# Mutating a nanobody against Hfq from Microvirga

The starting design is a 121-residue nanobody (VHH) modelled against the RNA-binding protein Hfq from Microvirga.

Target: MSAQSPATIQDVFLKHLRDNKLDVTMFLVNGIKLQGQVRQFVDFTVLLVQGSGTQVVYKHAISAINPAEPI

Starting design: QVQLQESGGGLVQAGGSLRLSCAASGRTGSIKAEGWFRQAPGTEREFVAAIFRRRGPAYYADSVKGRFTISIDKAKNTVYLQMNSLKPEDTAVYYCAALTLTRNGLTVSYWGQGTQVTVSS

The nanobody sits across a target helix and part of the C-terminal region. Its framework residues F37 and F47 meet target A7, I9 and V12, CDR2 spans the target's helix and tail, and CDR3 covers target I9 and F13.

All structures and binding effects here are computed, and none is measured. Numbering runs sequentially along each chain rather than following an antibody scheme, and every mutation is in the binder.

## 1. F52->W and G105->L

F52, in CDR2, rests against target V12, H16 and I71, while G105, in CDR3, grazes target Q10. The mutant scores far below the starting design. It has no reliable placement, and although either larger side chain could crowd the interface, their effects cannot be separated.

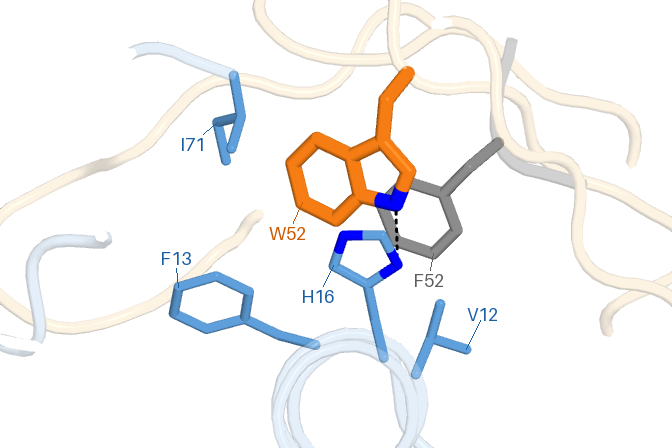
F52->W near target V12, F13, H16 and I71, with the old side chain gray, the new one orange and target residues blue. In every panel, a dashed line is a polar contact in that particular model; the description keeps to bonds found in a majority of the models.

## 2. Y59->I and L106->N

Y59, in CDR2, lies along target V12, K15 and H16, hydrogen-bonding to the H16 backbone and D19. L106, in CDR3, covers target I9 and F13, and its backbone bonds to Q10. The predicted effect is strongly negative, leaving the binding mode uncertain. Losing an aromatic ring and placing an amide against nonpolar residues are both plausible costs.

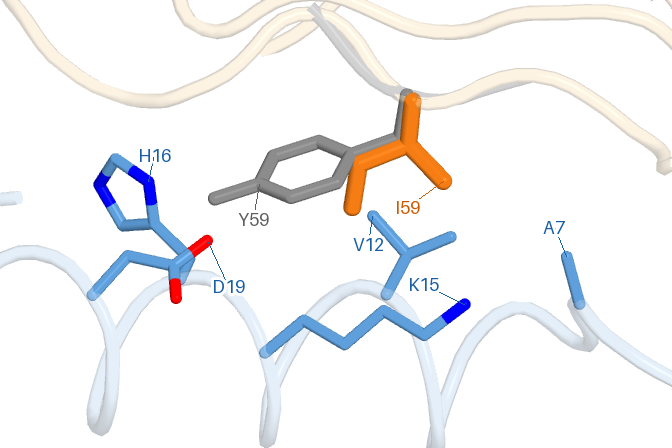
Y59->I, laid onto the earlier pose, near target V12, K15, H16 and D19.

## 3. R55->V and G56->L

In CDR2, R55 contacts target N20 and hydrogen-bonds to the backbone of target P70, while the G56 backbone bonds to target N20. The calculation disfavors this pair and finds no dependable pose. Valine cannot reproduce arginine's polar reach, and leucine may restrict a turn that glycine allows.

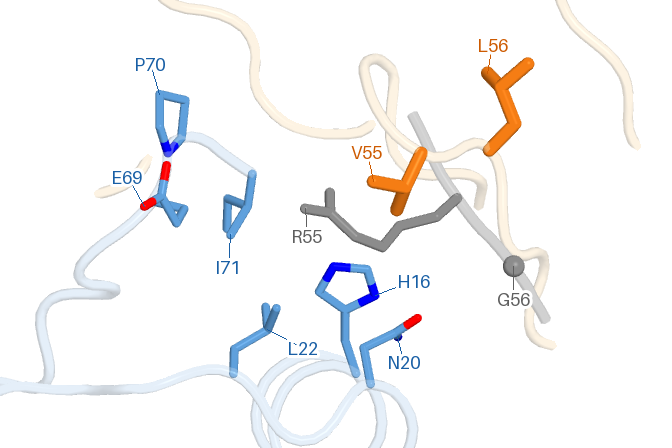
R55->V and G56->L near target H16, N20, E69 and P70.

## 4. Y59->D and R103->K

Y59 supplies a ring and hydrogen bonds to the target helix, whereas R103, in CDR3, has no persistent contact. Together the mutations are predicted to impair binding severely, and no trustworthy arrangement emerges. Aspartate is the likelier cause, since it would bring negative charge near target D19 while uncovering V12.

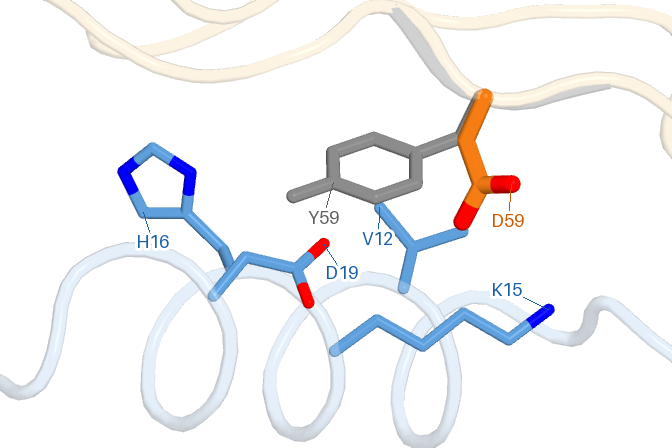
Y59->D, laid onto the earlier pose, near target V12, K15, H16 and D19.

## 5. P57->S and N104->G

P57, in CDR2, leans on target D19, and N104, in CDR3, brushes target Q10. This mutant scores above the starting design and becomes the running best, carrying both mutations forward.

S57 lightly touches target H16 and N20, and G104 still brushes Q10. Y59 exchanges its bonds to the target H16 backbone and D19 for one to the H16 side chain. Added backbone freedom may let the loops settle, though neither mutation can be credited alone.

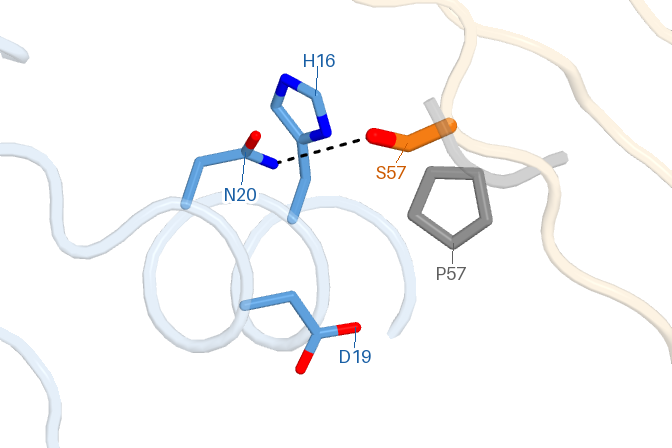
P57->S near target H16, D19 and N20.

## 6. F52->G and L101->R

F52 bridges target V12, H16 and I71, and L101, in CDR3, sits against target F13 and P67. The pair is predicted to destabilize the complex greatly, with no credible pose remaining. Glycine would leave a cavity, and arginine would put charge on a nonpolar patch.

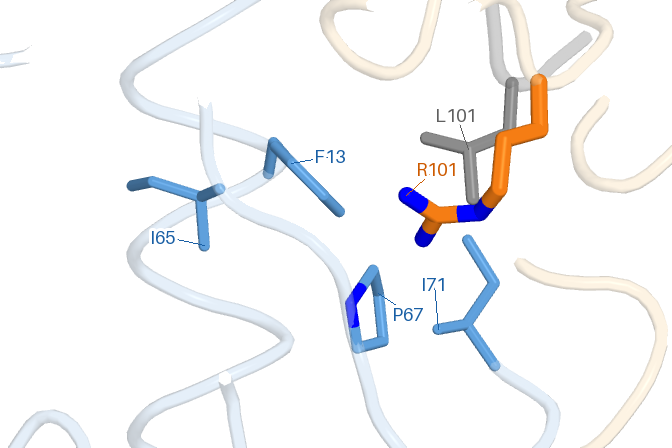
L101->R, laid onto the earlier pose, near target F13, I65, P67 and I71.

## 7. F52->N

Here only the ring contacting target V12, H16 and I71 is replaced. The mutant falls far below the running best and cannot be placed with confidence. This isolates position 52, where a small amide probably cannot supply the nonpolar surface joining the target's helix and tail.

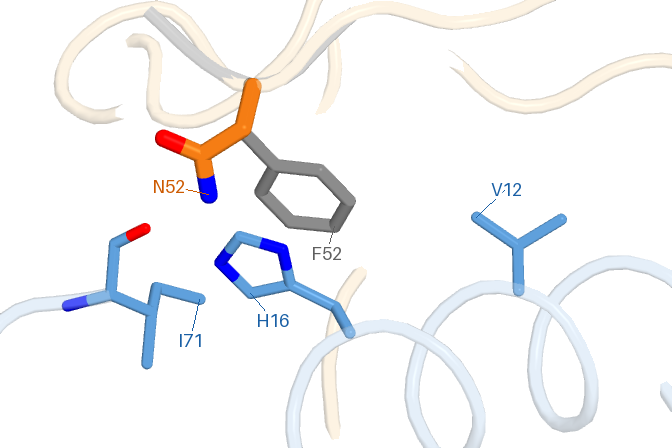
F52->N, laid onto the earlier pose, near target V12, H16 and I71.

## 8. T102->I and T107->E

Both threonines are in CDR3: T102 makes no lasting contact, and T107 skims target I9. The predicted effect is positive, and both mutations enter the running best.

Neither new side chain gains contacts, but binder G104 now forms a backbone-to-backbone hydrogen bond with I65 in a target strand. The benefit may therefore come indirectly, through loop shape.

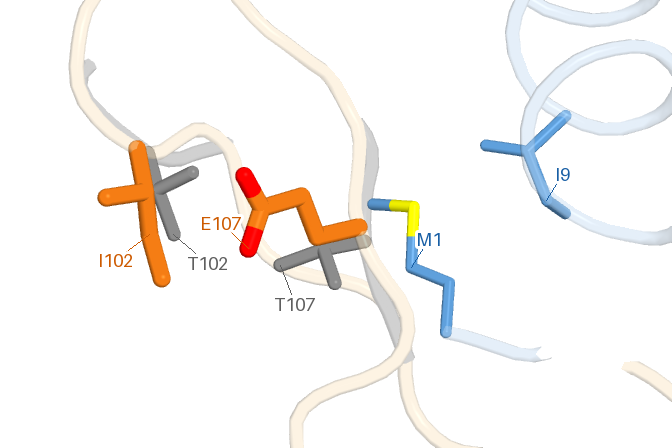
T107->E and T102->I, with target M1 and I9.

## 9. Y59->L and G104->N

Y59 lies on the target helix and bonds to its H16, while G104 pairs with the target I65 backbone. The calculation strongly disfavors the mutant.

L59 keeps target V12 and K15 but loses H16. N104 makes only glancing contacts, and the I65 bond shifts to binder R103. Other contacts rearrange: binder S57 bonds to target H16, while L99 and L101 lose their hold on target I9 and P67, respectively. Reduced helix coverage and a shifted CDR3 could both contribute.

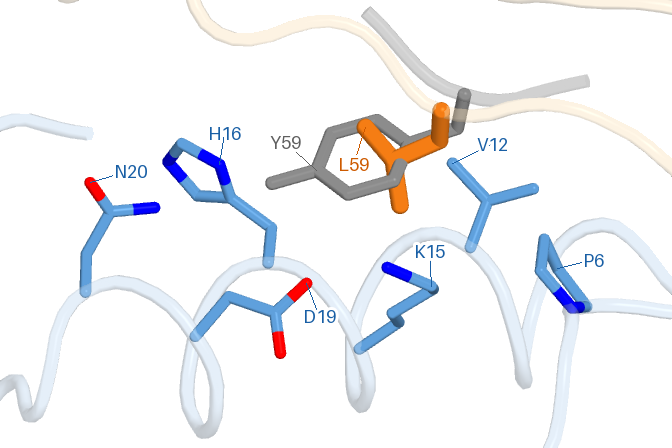
Y59->L near target V12, K15, H16 and D19.

## 10. Y59->D and G105->T

Y59 contacts target V12, K15 and H16, and G105 now just reaches target F13. This combination scores far below the running best.

The nanobody adopts a different pose. D59 contacts target V42 and F44 and hydrogen-bonds along D43 to T45, close to the like charge of D43, while T105 meets target I32 and L34. The move probably reflects loss of the original helix contacts more than a useful second site.

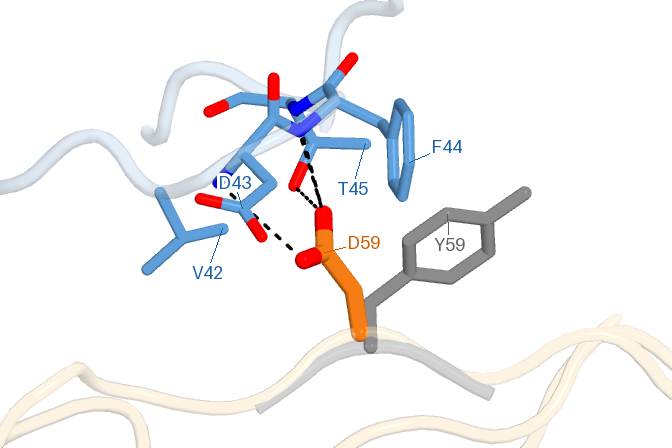
Y59->D near target V42, D43, F44 and T45, with the old binder laid onto the new pose.

## 11. L101->I and L106->P

L101 contacts target F13 and P67, and L106 covers target I9 and F13. Predicted binding is greatly impaired.

I101 has no stable contact, whereas P106 still meets target I9, Q10 and F13. Isoleucine's earlier branching may cost reach, and proline may constrain the loop, so hydrophobicity alone seems insufficient.

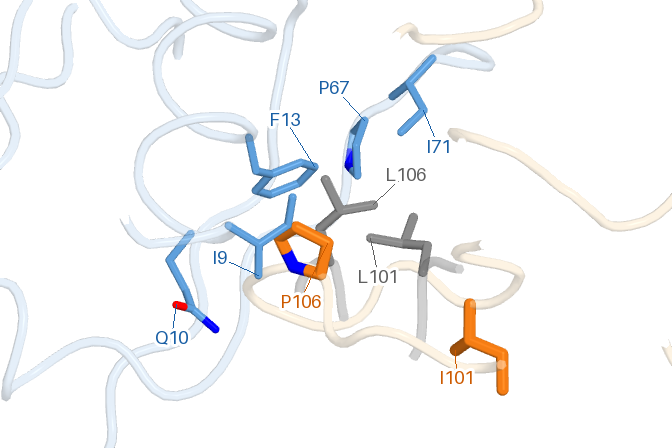
L106->P and L101->I near target I9, Q10, F13 and P67.

## 12. F52->L and L106->A

F52 fits among target V12, H16 and I71, and L106 lies over target I9 and F13. The predicted effect is again strongly negative, with no well-defined pose. Both replacements remain nonpolar but are smaller, and may underfill their sites.

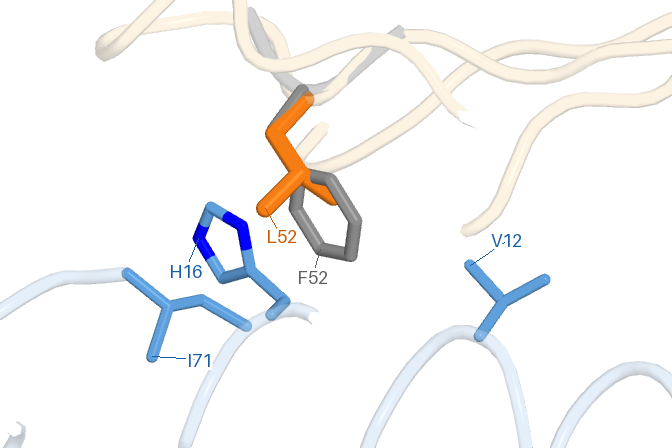
F52->L, laid onto the earlier pose, near target V12, H16 and I71.

## 13. F52->S

Serine alone replaces the ring beside target V12, H16 and I71. The mutation is predicted to destabilize the complex severely, and the placement becomes unreliable. Like asparagine, serine is probably too small and polar for this site.

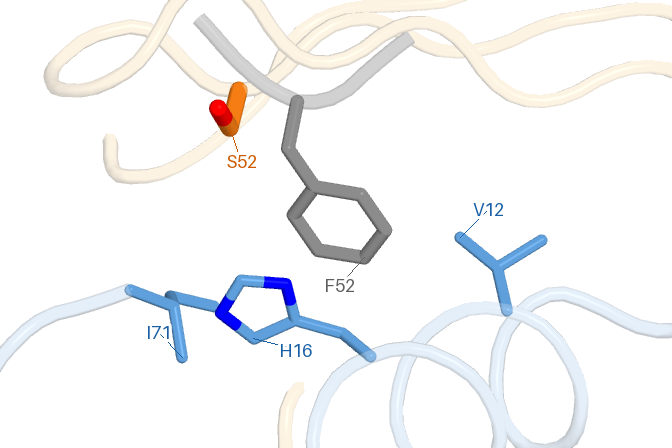
F52->S near target V12, H16 and I71.

## 14. S57->T and L99->F

S57 grazes target H16 and N20, and L99, in CDR3, rests on target I9. The mutant scores below the running best. T57 and F99 keep the same partners, so the contacts do not explain the decline.

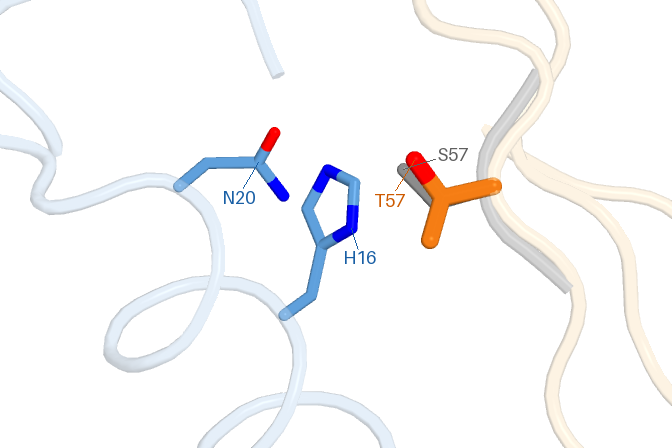
S57->T near target H16 and N20.

## 15. G105->R

G105 makes only a faint contact with target F13. Its replacement is predicted to improve binding and is carried into the running best.

R105 lies against target Q10, and the backbone of binder L106 regains its hydrogen bond to Q10. Arginine's long, flexible side chain probably adds contact at this polar edge and steadies the neighboring backbone.

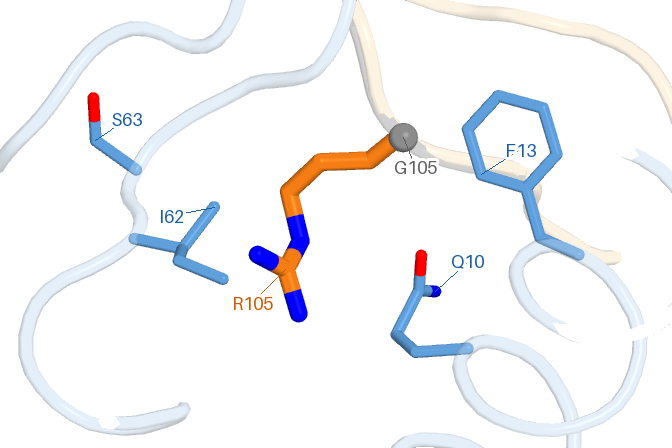
G105->R near target Q10, F13, I62 and S63.

## 16. I31->V and L99->F

I31, in CDR1, has no regular contact, and L99 now only brushes target I9. The predicted effect is neutral, so neither mutation is kept.

V31 stays clear, F99 meets target I9 more fully, and binder S57 bonds to target N20. Phenylalanine appears tolerated, which tentatively points to S57->T in mutant 14, although the backgrounds differ.

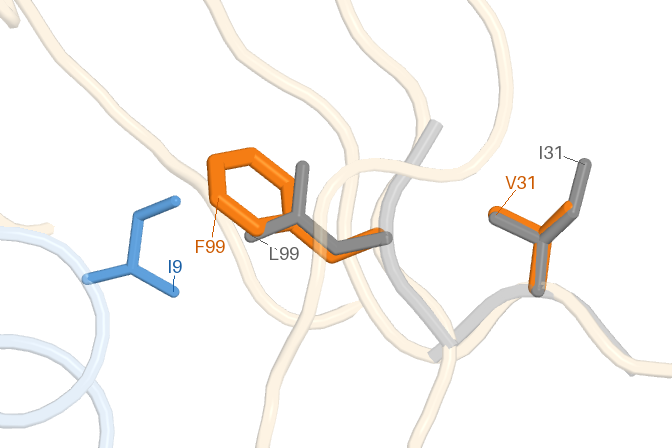
L99->F and I31->V, with target I9.

## 17. K32->V and R103->A

K32, in CDR1, contacts target I71, while R103 skims target A64. The mutant scores level with the running best, which stays unchanged. V32 and A103 preserve those contacts, suggesting that neither positive charge is essential.

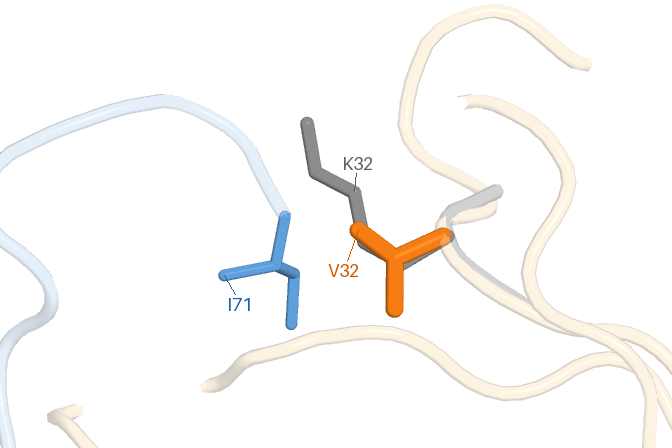
K32->V near target I71.

## 18. A58->T

A58, in CDR2, has no sustained contact with the target. Predicted binding is essentially unchanged, and the mutation is not kept. T58 also stays clear, and a new bond from binder S57 to target N20 brings no evident benefit.

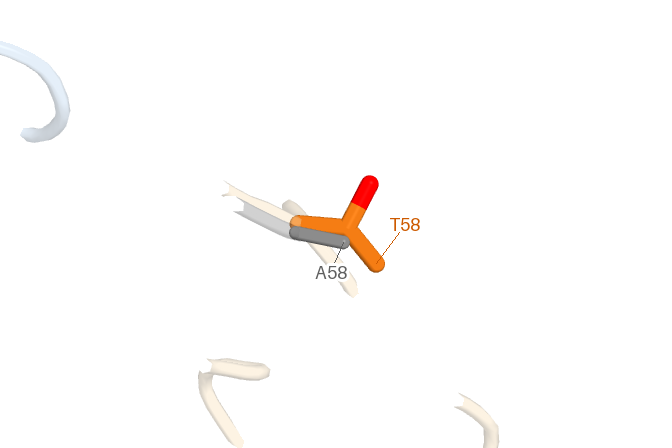
A58->T, with no target residue close enough to be drawn.

## 19. Y59->F and R105->Y

Y59 covers target V12, K15 and H16 and bonds to H16, while R105 contacts target Q10. The pair is disfavored by the calculation.

F59 keeps its ring contacts but lacks the hydrogen bond, and Y105 still meets Q10. Binder R55 gains contact with target L22, and S57 bonds to target N20. The missing hydroxyl may explain the decline, but so may the loss of arginine.

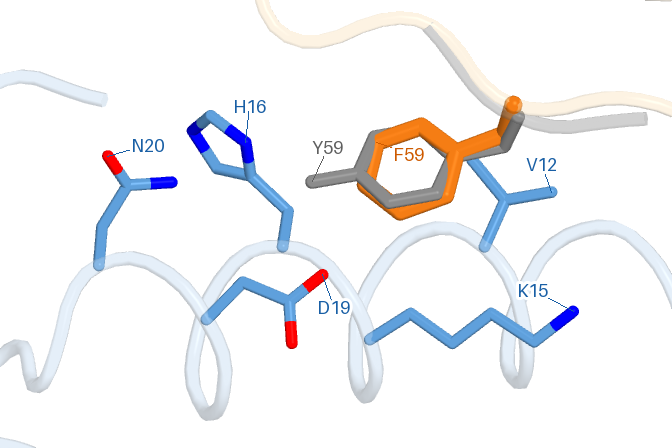
Y59->F near target V12, K15, H16 and D19.

## The final design

The best design overall is mutant 15, carrying P57->S, T102->I, N104->G, G105->R and T107->E. It scores far above the start, and its predicted interface is confident.

Final design: QVQLQESGGGLVQAGGSLRLSCAASGRTGSIKAEGWFRQAPGTEREFVAAIFRRRGSAYYADSVKGRFTISIDKAKNTVYLQMNSLKPEDTAVYYCAALTLIRGRLEVSYWGQGTQVTVSS

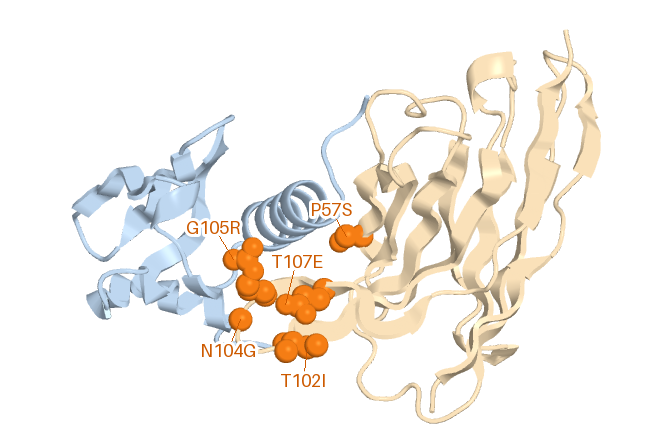
The final complex, with the target pale blue, the binder pale orange and side chains differing from the start as orange spheres.

## What the target wants from a binder

The predictions favor keeping binder F52 between target V12, H16 and I71, and Y59 along the target helix with its hydroxyl bonded to H16. Leucines at binder positions 101 and 106 suit the nonpolar surface of target I9, F13 and P67. The evidence is firmest for F52, since the other three were changed only in paired mutants.

Around this core, the calculations favor arginine at binder position 105 against target Q10. They also support retaining G104, paired with the target I65 backbone, and R55, which in the final model forms a salt bridge with target E69 and bonds to the P70 backbone. Binder positions 31, 32, 58, 99 and 103 appear to tolerate the substitutions tried. Framework F37 and F47 add untested contacts with the target helix, and binder K65 sits near the like charge of target K15, also untested.

The predictions argue against small polar residues at binder position 52 and, less directly, against removing the ring at 59 or making the leucines at 101 and 106 shorter, polar or more rigid. The favored changes leave these core side chains in place and adjust the loops around them.